# Substitutions in a minibinder against a DPANN SET domain protein

The target was a SET domain-containing protein from the DPANN group.

Target sequence: MFTTKSCRHGRGLFATKNIAEGTSILEITGKKITQADVDKRSYKEAANALQIDEELYIDFEEPGVLVNHSCNPNAGIKEDVFLIAIKDIAPNEEITWDYSTSVDTGWTMPCHCEEKNCRKLVKDFASLPKKVQKKYLELGIVLRYITKEFQ

Starting minibinder sequence: MRTEQFYTQDGEKVMFDKNGPIAEEMTPEQKEILLDALRKIDKESQSYKNLRQALVEAGVIEPQ

The predicted pose of the binder on its target:
């Protein structure tokens, strides 16, 4: 249902057919590594870690690691494992998720996704507008280590 | 997710998305946040080397 294609200065994941809202697109895979493991990596090795707790990361593998950020995403990570479509995704549309659903306090990332609602600086989940926070929580696409504070 | 995180000496975290914007796509504010983070990282650390290399590849700073 998806393929890799070149984009800007990297690669992305793109739909090959219509993907209906609610469809599980892929599972997040990789071995678990610690903050100390991440801190020791050279630039080329460190780029693939997904934070899943304060001191714990998944050493994120292809194809999931190729999924890029959007401030107006069409997918999200449910139950820490499943990348799901949160709306219909057309053929040849890039599959994206909002990285603010996976990062906690103190994170900042420049963004140029060119969406109308582009935040320019992508930060932690708590920094999102309250309406966006509520939407993502209702969809169940916020990593569990973050949602502990919103129960 | 193709990001790298960098810790400043005052405990801030800065992420750089390898597939994110290049210098010509960044606002001055976005560039300054990255440059400010680089100034706050221990120049002898692996984090400094990693962020510096990422900024060179994005075109934000010139290679040595």
């Amino acid at each position: 249902m998806f393929t890799t294609k070149s984009c800007r200065h990297g690669r992305g994941l793109f739909a090959t057919k219509n993907i209906a809202e609610g469809t599980s697109i892929l599972e997040i895979t990789g071995k678990k590594i610690t903050q100390a493991d991440v801190d020791k990596r050279s630039y080329k090795e460190a780029a693939n870690a997904l934070q899943i707790d304060e001191e714990l990361y998944i050493d994120f593998e292809e194809p999931g690691v190729l999924v890029n950020h959007s401030c107006n995403p069409n997918a999200g990570i449910k139950e820490d494992v499943f990348l799901i479509a949160i709306k219909d995704i057309a053929p040849n549309e890039e599959i994206t998720w909002d990285y603010s659903t996976s990062v906690d306090t103190g994170w900042t990332m420049p963004c140029h996704c060119e969406e109308k609602n582009c935040r320019k600086l992508v930060k932690d989940f708590a920094s999102l507008p309250k309406k966006v926070q509520k939407k993502y929580l209702e969809l169940g696409i916020v990593l569990r280590y973050i949602t502990k504070e919103f129960q | 997710m193709r990001t790298e995180q960098f810790y400043t000496q005052d405990g801030e975290k800065v992420m750089f998305d390898k597939n994110g914007p290049i210098a010509e796509e960044m606002t001055p504010e976005q560039k300054e946040i990255l440059l400010d983070a680089l100034r706050k990282i221990d120049k002898e650390s692996q984090s400094y080397k990693n962020l510096r290399q990422a900024l060179v590849e994005a075109g934000v700073i010139e290679p040595q």

Every structure here, and every gain, loss or lack of change, was estimated by computation rather than measured.

## The binder's second strand and surrounding sites

The first variant combined Arg2Phe in the binder's N-terminal loop, Lys13Asn in its second strand and Asn50Asp in its second helix. The starting design had no reliable placement on the target, so none of the old residues had assignable contacts. The variant ranked worse, and the starting sequence remained the working design. The variant's placement was also uncertain, leaving no structural explanation.

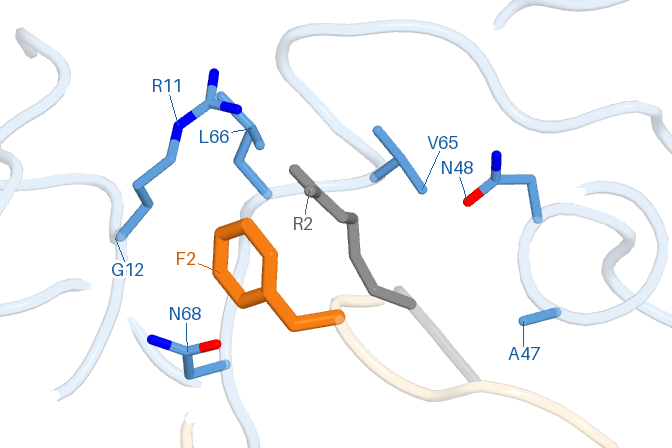
Arg2Phe is shown with target Arg11, Asn48 and Val65, with the old side chain gray, the new one orange and target residues blue, as in all close-ups. Dashes in these pictures mark polar contacts in a single prediction; some don't hold up in repeat predictions, and the text doesn't count them.

Asn50Tyr, made alone, exchanged a small amide with no known partner for an aromatic ring in the second helix. Predicted binding was weaker. The loss belonged to this substitution, but without a dependable model of the complex its cause was unclear.

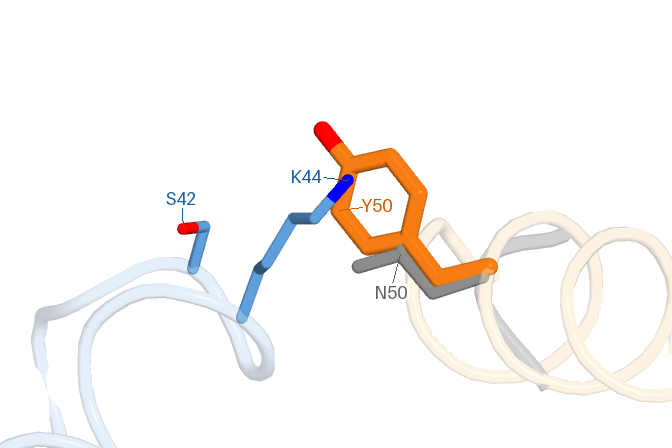
Asn50Tyr is shown with target Ser42 and Lys44, the old binder superimposed on the new pose.

Met15Tyr in the second strand was paired with Gln53Trp in the second helix, placing aromatic rings at positions whose contacts were undefined. The pair ranked worse than the working design. Neither ring could be assigned a partner on the target.

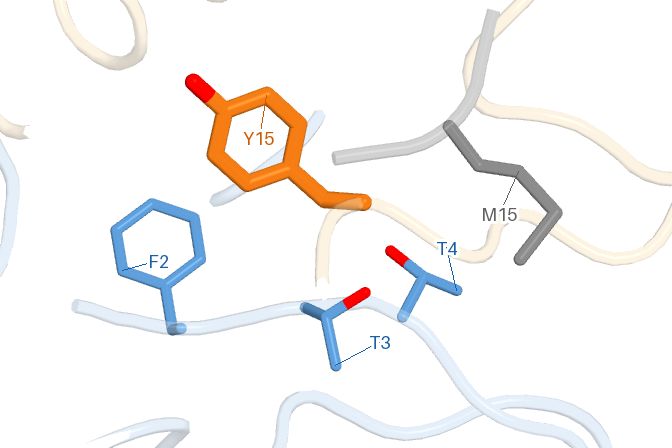
Met15Tyr is shown with target Phe2, Thr3 and Thr4, the old binder superimposed on the new pose.

Met1Arg at the N-terminus, with Met15Lys and Asp17Pro in the second strand, made the binder more positive at sites with no established contacts. The result was weaker predicted binding, again without a settled position on the target. Proline lacks a backbone NH and can disrupt a strand, but its effect was not separated from the others.

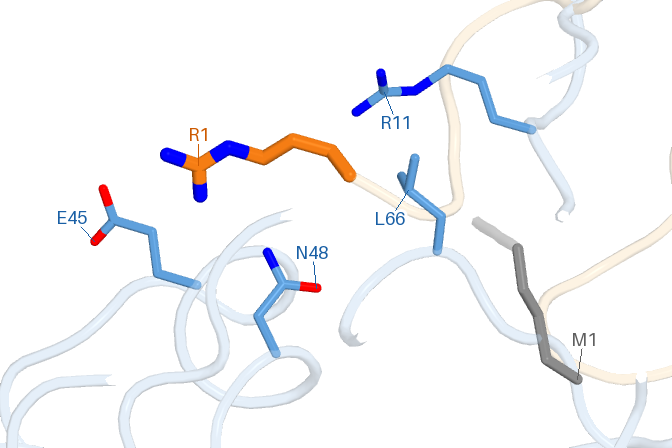
Met1Arg is shown with target Arg11, Glu45, Asn48 and Leu66, the old binder superimposed on the new pose.

Met15Arg and Glu57Gln added a positive charge to the second strand and removed a negative one from the second helix, where the old residues likewise had no identified partners. This variant ranked worse. Its binding mode was too uncertain to suggest why.

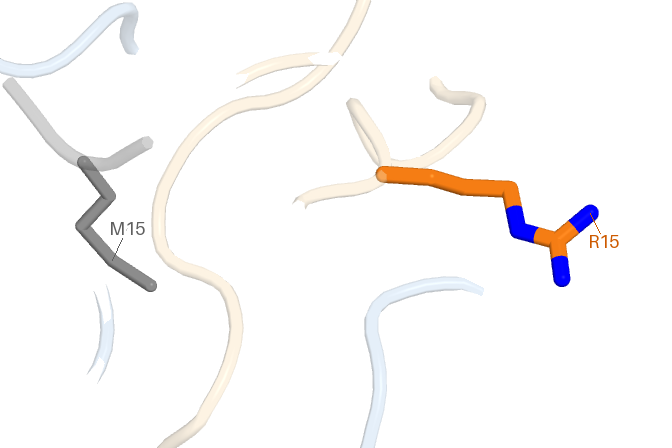
Met15Arg is shown with the old binder superimposed on the new pose and no target residue near enough to draw.

Met15Tyr was then made by itself, replacing the flexible methionine, whose surroundings were still unresolved, with a rigid ring. Predicted binding weakened. Tyrosine was therefore unfavorable in this background even without Gln53Trp, although no trustworthy contacts emerged to explain it.

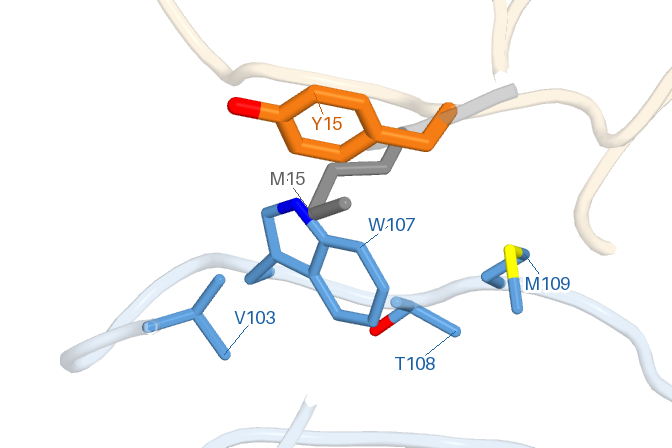
Met15Tyr is shown with target Val103, Trp107, Thr108 and Met109.

Met15Lys was combined with Leu34Met, a conservative exchange in the first helix. Neither old residue had a defined role at the interface. The variant ranked below the working design and could not be reliably positioned either.

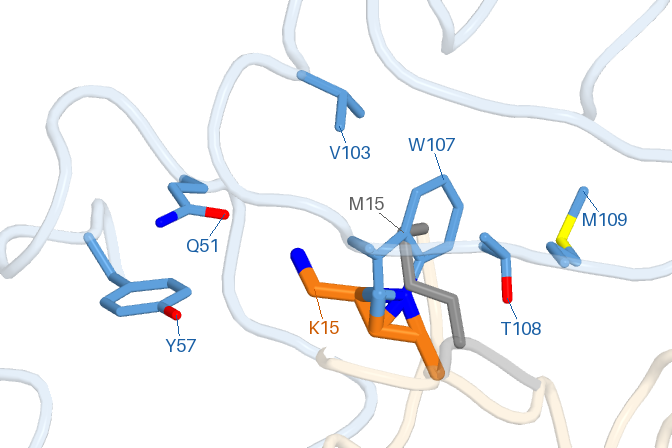
Met15Lys is shown with target Tyr57, Val103, Trp107 and Met109.

Lys13Arg and Met15Ala in the second strand accompanied Gln30Glu in the first helix, all at sites without known target neighbors. Predicted binding was weaker, and the placement stayed ambiguous. Every variant that replaced binder Met15, whether with an aromatic, basic or small residue, had ranked worse. This suggested that methionine suited the site, though only tyrosine had been tested alone.

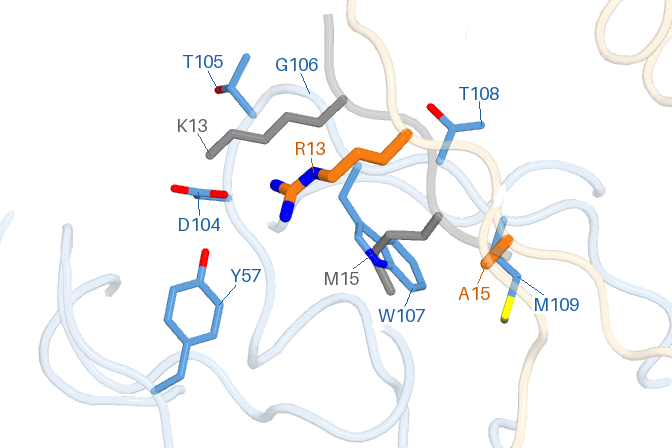
Lys13Arg and Met15Ala are shown with target Tyr57 and the stretch from Asp104 to Met109.

## The binder's first strand and N-terminus

Gln5Arg replaced a neutral amide in the first strand, which had no assignable contacts, with a longer, positively charged side chain. The variant ranked better and became the working design. The complex now had a credible pose, in which binder Arg5 hydrogen-bonded to target Gln51 and lay against target Gln51, Tyr57 and Trp107. Arginine offers hydrogen-bond donors and a flat, cationic end that interacts well with aromatic rings, which probably helped to fix the strand in place.

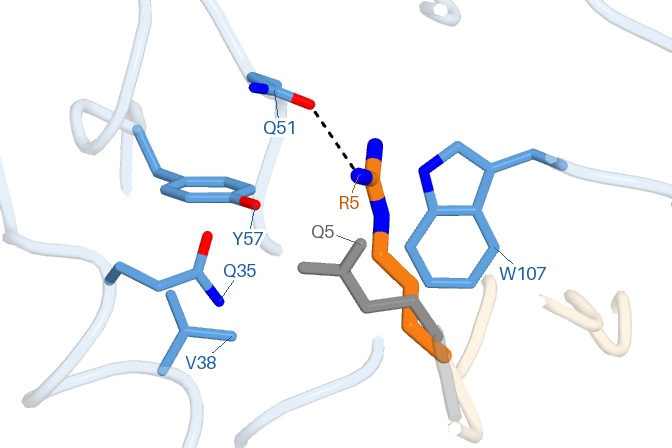
Gln5Arg is shown with target Gln35, Val38, Gln51, Tyr57 and Trp107.

The next variant carried Met1Gly, Tyr7Arg and Ile22Thr. Binder Met1 had nestled among target Leu50, Phe60, Trp97 and Tyr99 and formed backbone-to-backbone hydrogen bonds with target Val65 and Val67. Binder Tyr7, in the first strand, had rested on target Trp107, and binder Ile22, in a loop, on target His9. Predicted binding was far stronger, and all three substitutions were carried forward.

Binder Gly1 gave up the hydrophobic packing but kept the backbone pairing, and its backbone also hydrogen-bonded to target Asn48, Asn68 and Tyr99. Binder Arg7 stayed on target Trp107, reached target Gln35 and formed a salt bridge with target Asp39, while binder Thr22 remained against target His9. Elsewhere, binder Asn19 met target Gly10. The hydrogen bond from binder Arg5 to target Gln51 disappeared, as did the packing of binder Thr3 on target Tyr99 and of binder Asp17 on target Met109. A closer polar fit at the terminus and the new charge pair were both plausible contributors, but no substitution could be credited individually.

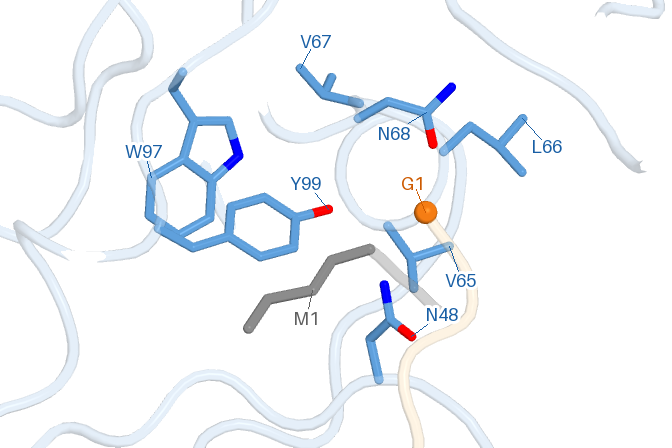
Met1Gly is shown with target Asn48, Val65, Val67, Asn68, Trp97 and Tyr99.

Thr3Val and Phe6Val were made together in the first strand. The backbone of binder Thr3 had hydrogen-bonded to target Asn48, whereas binder Phe6 had only grazed target Trp107. The variant ranked better and replaced the working design. Binder Val3 now packed against target Asn48 without the hydrogen bond, and binder Val6 remained marginal to the interface. Binder Arg5 gained contact with target Val38 and binder Glu25 hydrogen-bonded to target His9, while binder Glu4 left target Ala46 and binder Met15 left target Val103. These shifts offered no clear explanation, although valine favors strands and may have steadied this one.

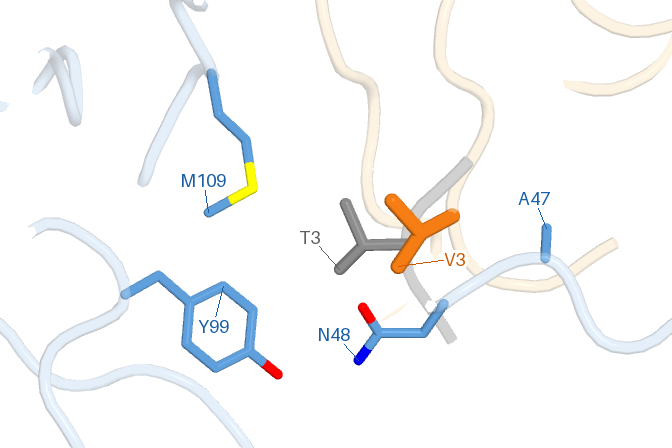
Thr3Val is shown with target Ala47, Asn48, Tyr99 and Met109.

## The binder's strands and helices

Arg5Glu and Lys13Asn removed a positive charge from each strand. Binder Arg5 had lain against target Val38, Tyr57 and Trp107 and hydrogen-bonded to the backbone of target Ala49. Binder Lys13 had packed along target Gly106 and Trp107, hydrogen-bonded to the backbone of target Thr105 and paired backbone to backbone with target Thr108. Predicted binding was far weaker, and the substitutions were discarded. The variant no longer had a dependable pose. Shorter side chains without positive charge probably suited the surface around target Trp107 poorly, but the two effects could not be separated.

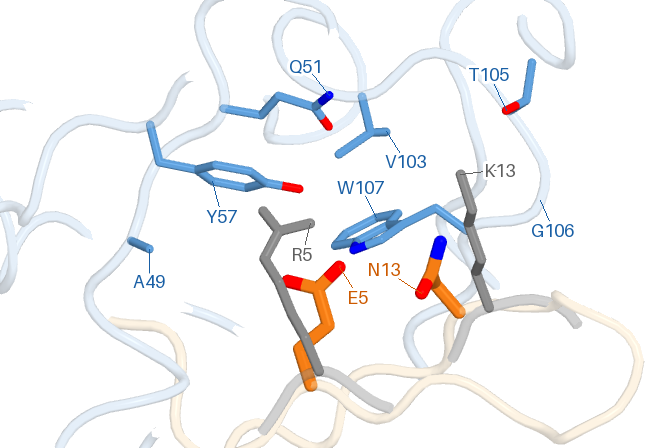
Arg5Glu and Lys13Asn are shown with target Ala49, Tyr57, Thr105, Gly106 and Trp107.

Glu4Ile in the first strand was combined with Lys31Leu and Ile33Leu in the first helix. Binder Glu4 had touched target Tyr43, binder Lys31 had made no persistent contact, and binder Ile33 had touched target Leu121. With stronger predicted binding, this variant became the working design.

Binder Ile4 presented a nonpolar side chain to target Tyr43, binder Leu31 stayed off the target, and binder Leu33 packed against target Thr108 and Pro110. Binder Val3 gained contact with target Met109, and binder Gln46 with target Arg41. Binder Glu25 also no longer sat near the like charge of target Glu114. Better hydrophobic matching and reduced repulsion may both have helped, although the share of each substitution was unknown.

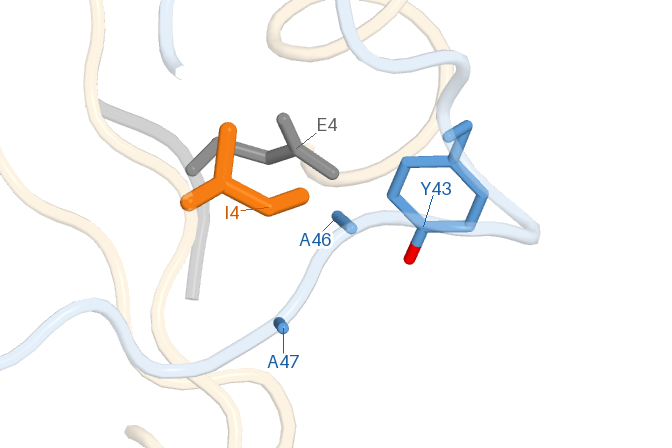
Glu4Ile is shown with target Tyr43, Ala46 and Ala47.

Arg5Asp and Lys13Arg in the strands were accompanied by Ala54Leu in the second helix. Binder Arg5 had packed on target Val38, Tyr57 and Trp107, binder Lys13 had run along target Thr105 to Thr108, and binder Ala54 had touched target Tyr43. The variant ranked far worse and was not retained.

Binder Asp5 merely brushed target Ala46, and binder Leu54 made no lasting contact. Binder Arg13 kept target Trp107 and the backbone pairing with target Thr108, adding hydrogen bonds to target Tyr57 and the backbone of target Gly106. Binder Phe16, Asp17 and Gly20 picked up target Pro110, Met109 and His9, respectively. However, binder Arg2 lost its salt bridge with target Glu62, binder Val3 left target Met109, and binder Arg7 left target Trp107. The first strand thus appeared to have loosened. Loss of arginine at position 5 was a likely cause, consistent with the glutamine and glutamate results, though the other substitutions may have contributed.

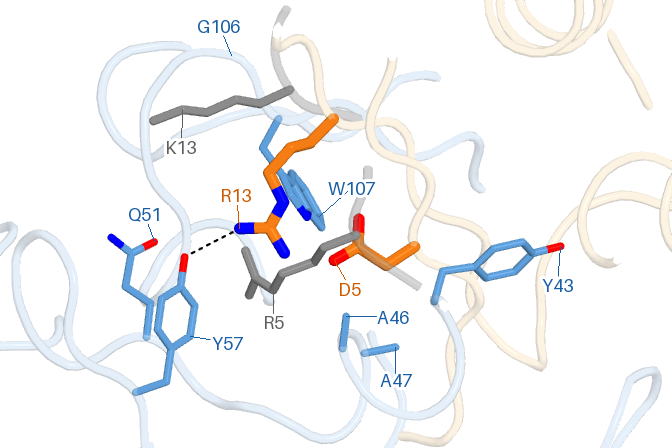
Arg5Asp and Lys13Arg are shown with target Ala46, Gln51, Tyr57, Gly106 and Trp107.

## The binder's central loop and second helix

Lys18Thr and Gln46Asn shortened side chains in the loop after the second strand and in the second helix. Binder Lys18 had rested on target Tyr43, and binder Gln46 had spanned target Lys40, Arg41 and Ser42. Predicted binding weakened, so the working design was kept. Binder Thr18 still touched target Tyr43, but binder Asn46 traded its packing for a hydrogen bond to the backbone of target Lys40. Reduced coverage of this surface may have outweighed the new bond, though neither substitution was tested alone.

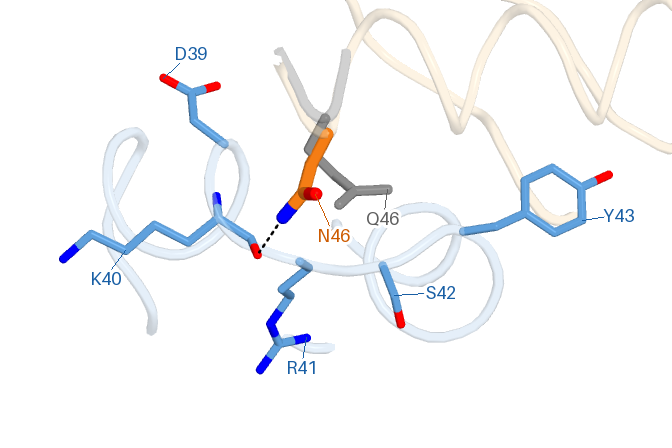
Gln46Asn is shown with target Asp39, Lys40, Arg41, Ser42 and Tyr43.

Pro21Ala altered a binder loop residue whose ring had packed against target Pro110 and His112. This single substitution ranked far worse and was rejected. The variant could not be placed on the target with confidence. Proline probably supplied both a compact packing surface and a backbone restraint that shaped the loop, and alanine could replace neither fully.

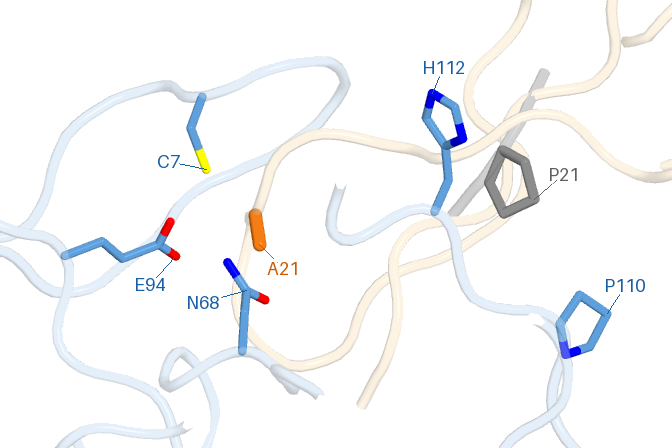
Pro21Ala is shown with target Pro110 and His112, the variant superimposed on the earlier design's pose.

## The interface as a whole

The best design overall carried Met1Gly, Thr3Val, Glu4Ile, Gln5Arg, Phe6Val, Tyr7Arg, Ile22Thr, Lys31Leu and Ile33Leu. It ranked far better than the starting design, and its interface was predicted with confidence.

Final minibinder sequence: GRVIRVRTQDGEKVMFDKNGPTAEEMTPEQLELLLDALRKIDKESQSYKNLRQALVEAGVIEPQ

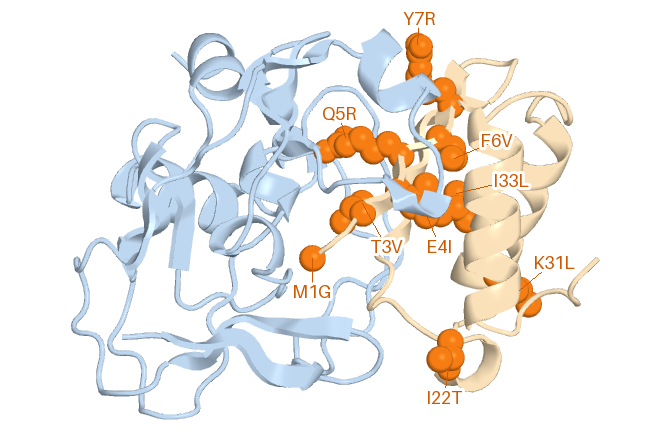
The final complex is shown with the target pale blue, the binder pale orange and the side chains that differ from the start as orange spheres.

The predictions favored long, positively charged side chains around target Trp107. Binder Arg5, which also packed on target Val38 and Tyr57, had the most direct support. Binder Arg7 added a salt bridge to target Asp39, while binder Lys13 and Met15 covered the tryptophan and paired their backbones with target Thr108. At the N-terminus, the favored design used binder Gly1 for backbone hydrogen bonds to target Val65, Val67, Asn68 and Tyr99, with binder Arg2 facing target Glu62.

Nonpolar packing was favored around target Pro110, above all from binder Pro21, with binder Leu33 and Leu34 alongside and binder Val3 on target Met109. Target Tyr43 was surrounded by binder Ile4, Lys18, Asn50, Gln53, Ala54 and Glu57, a mixture of nonpolar surface and hydrogen-bonding groups, and binder Gln46 covered target Lys40 to Ser42.

The predictions argued against removing binder Pro21 and, in the less certain starting background, against tyrosine at binder positions 15 and 50. On evidence from combined substitutions only, they also disfavored acidic residues at binder position 5, replacement of Lys13, enlargement of Ala54 and shorter side chains at positions 18 and 46.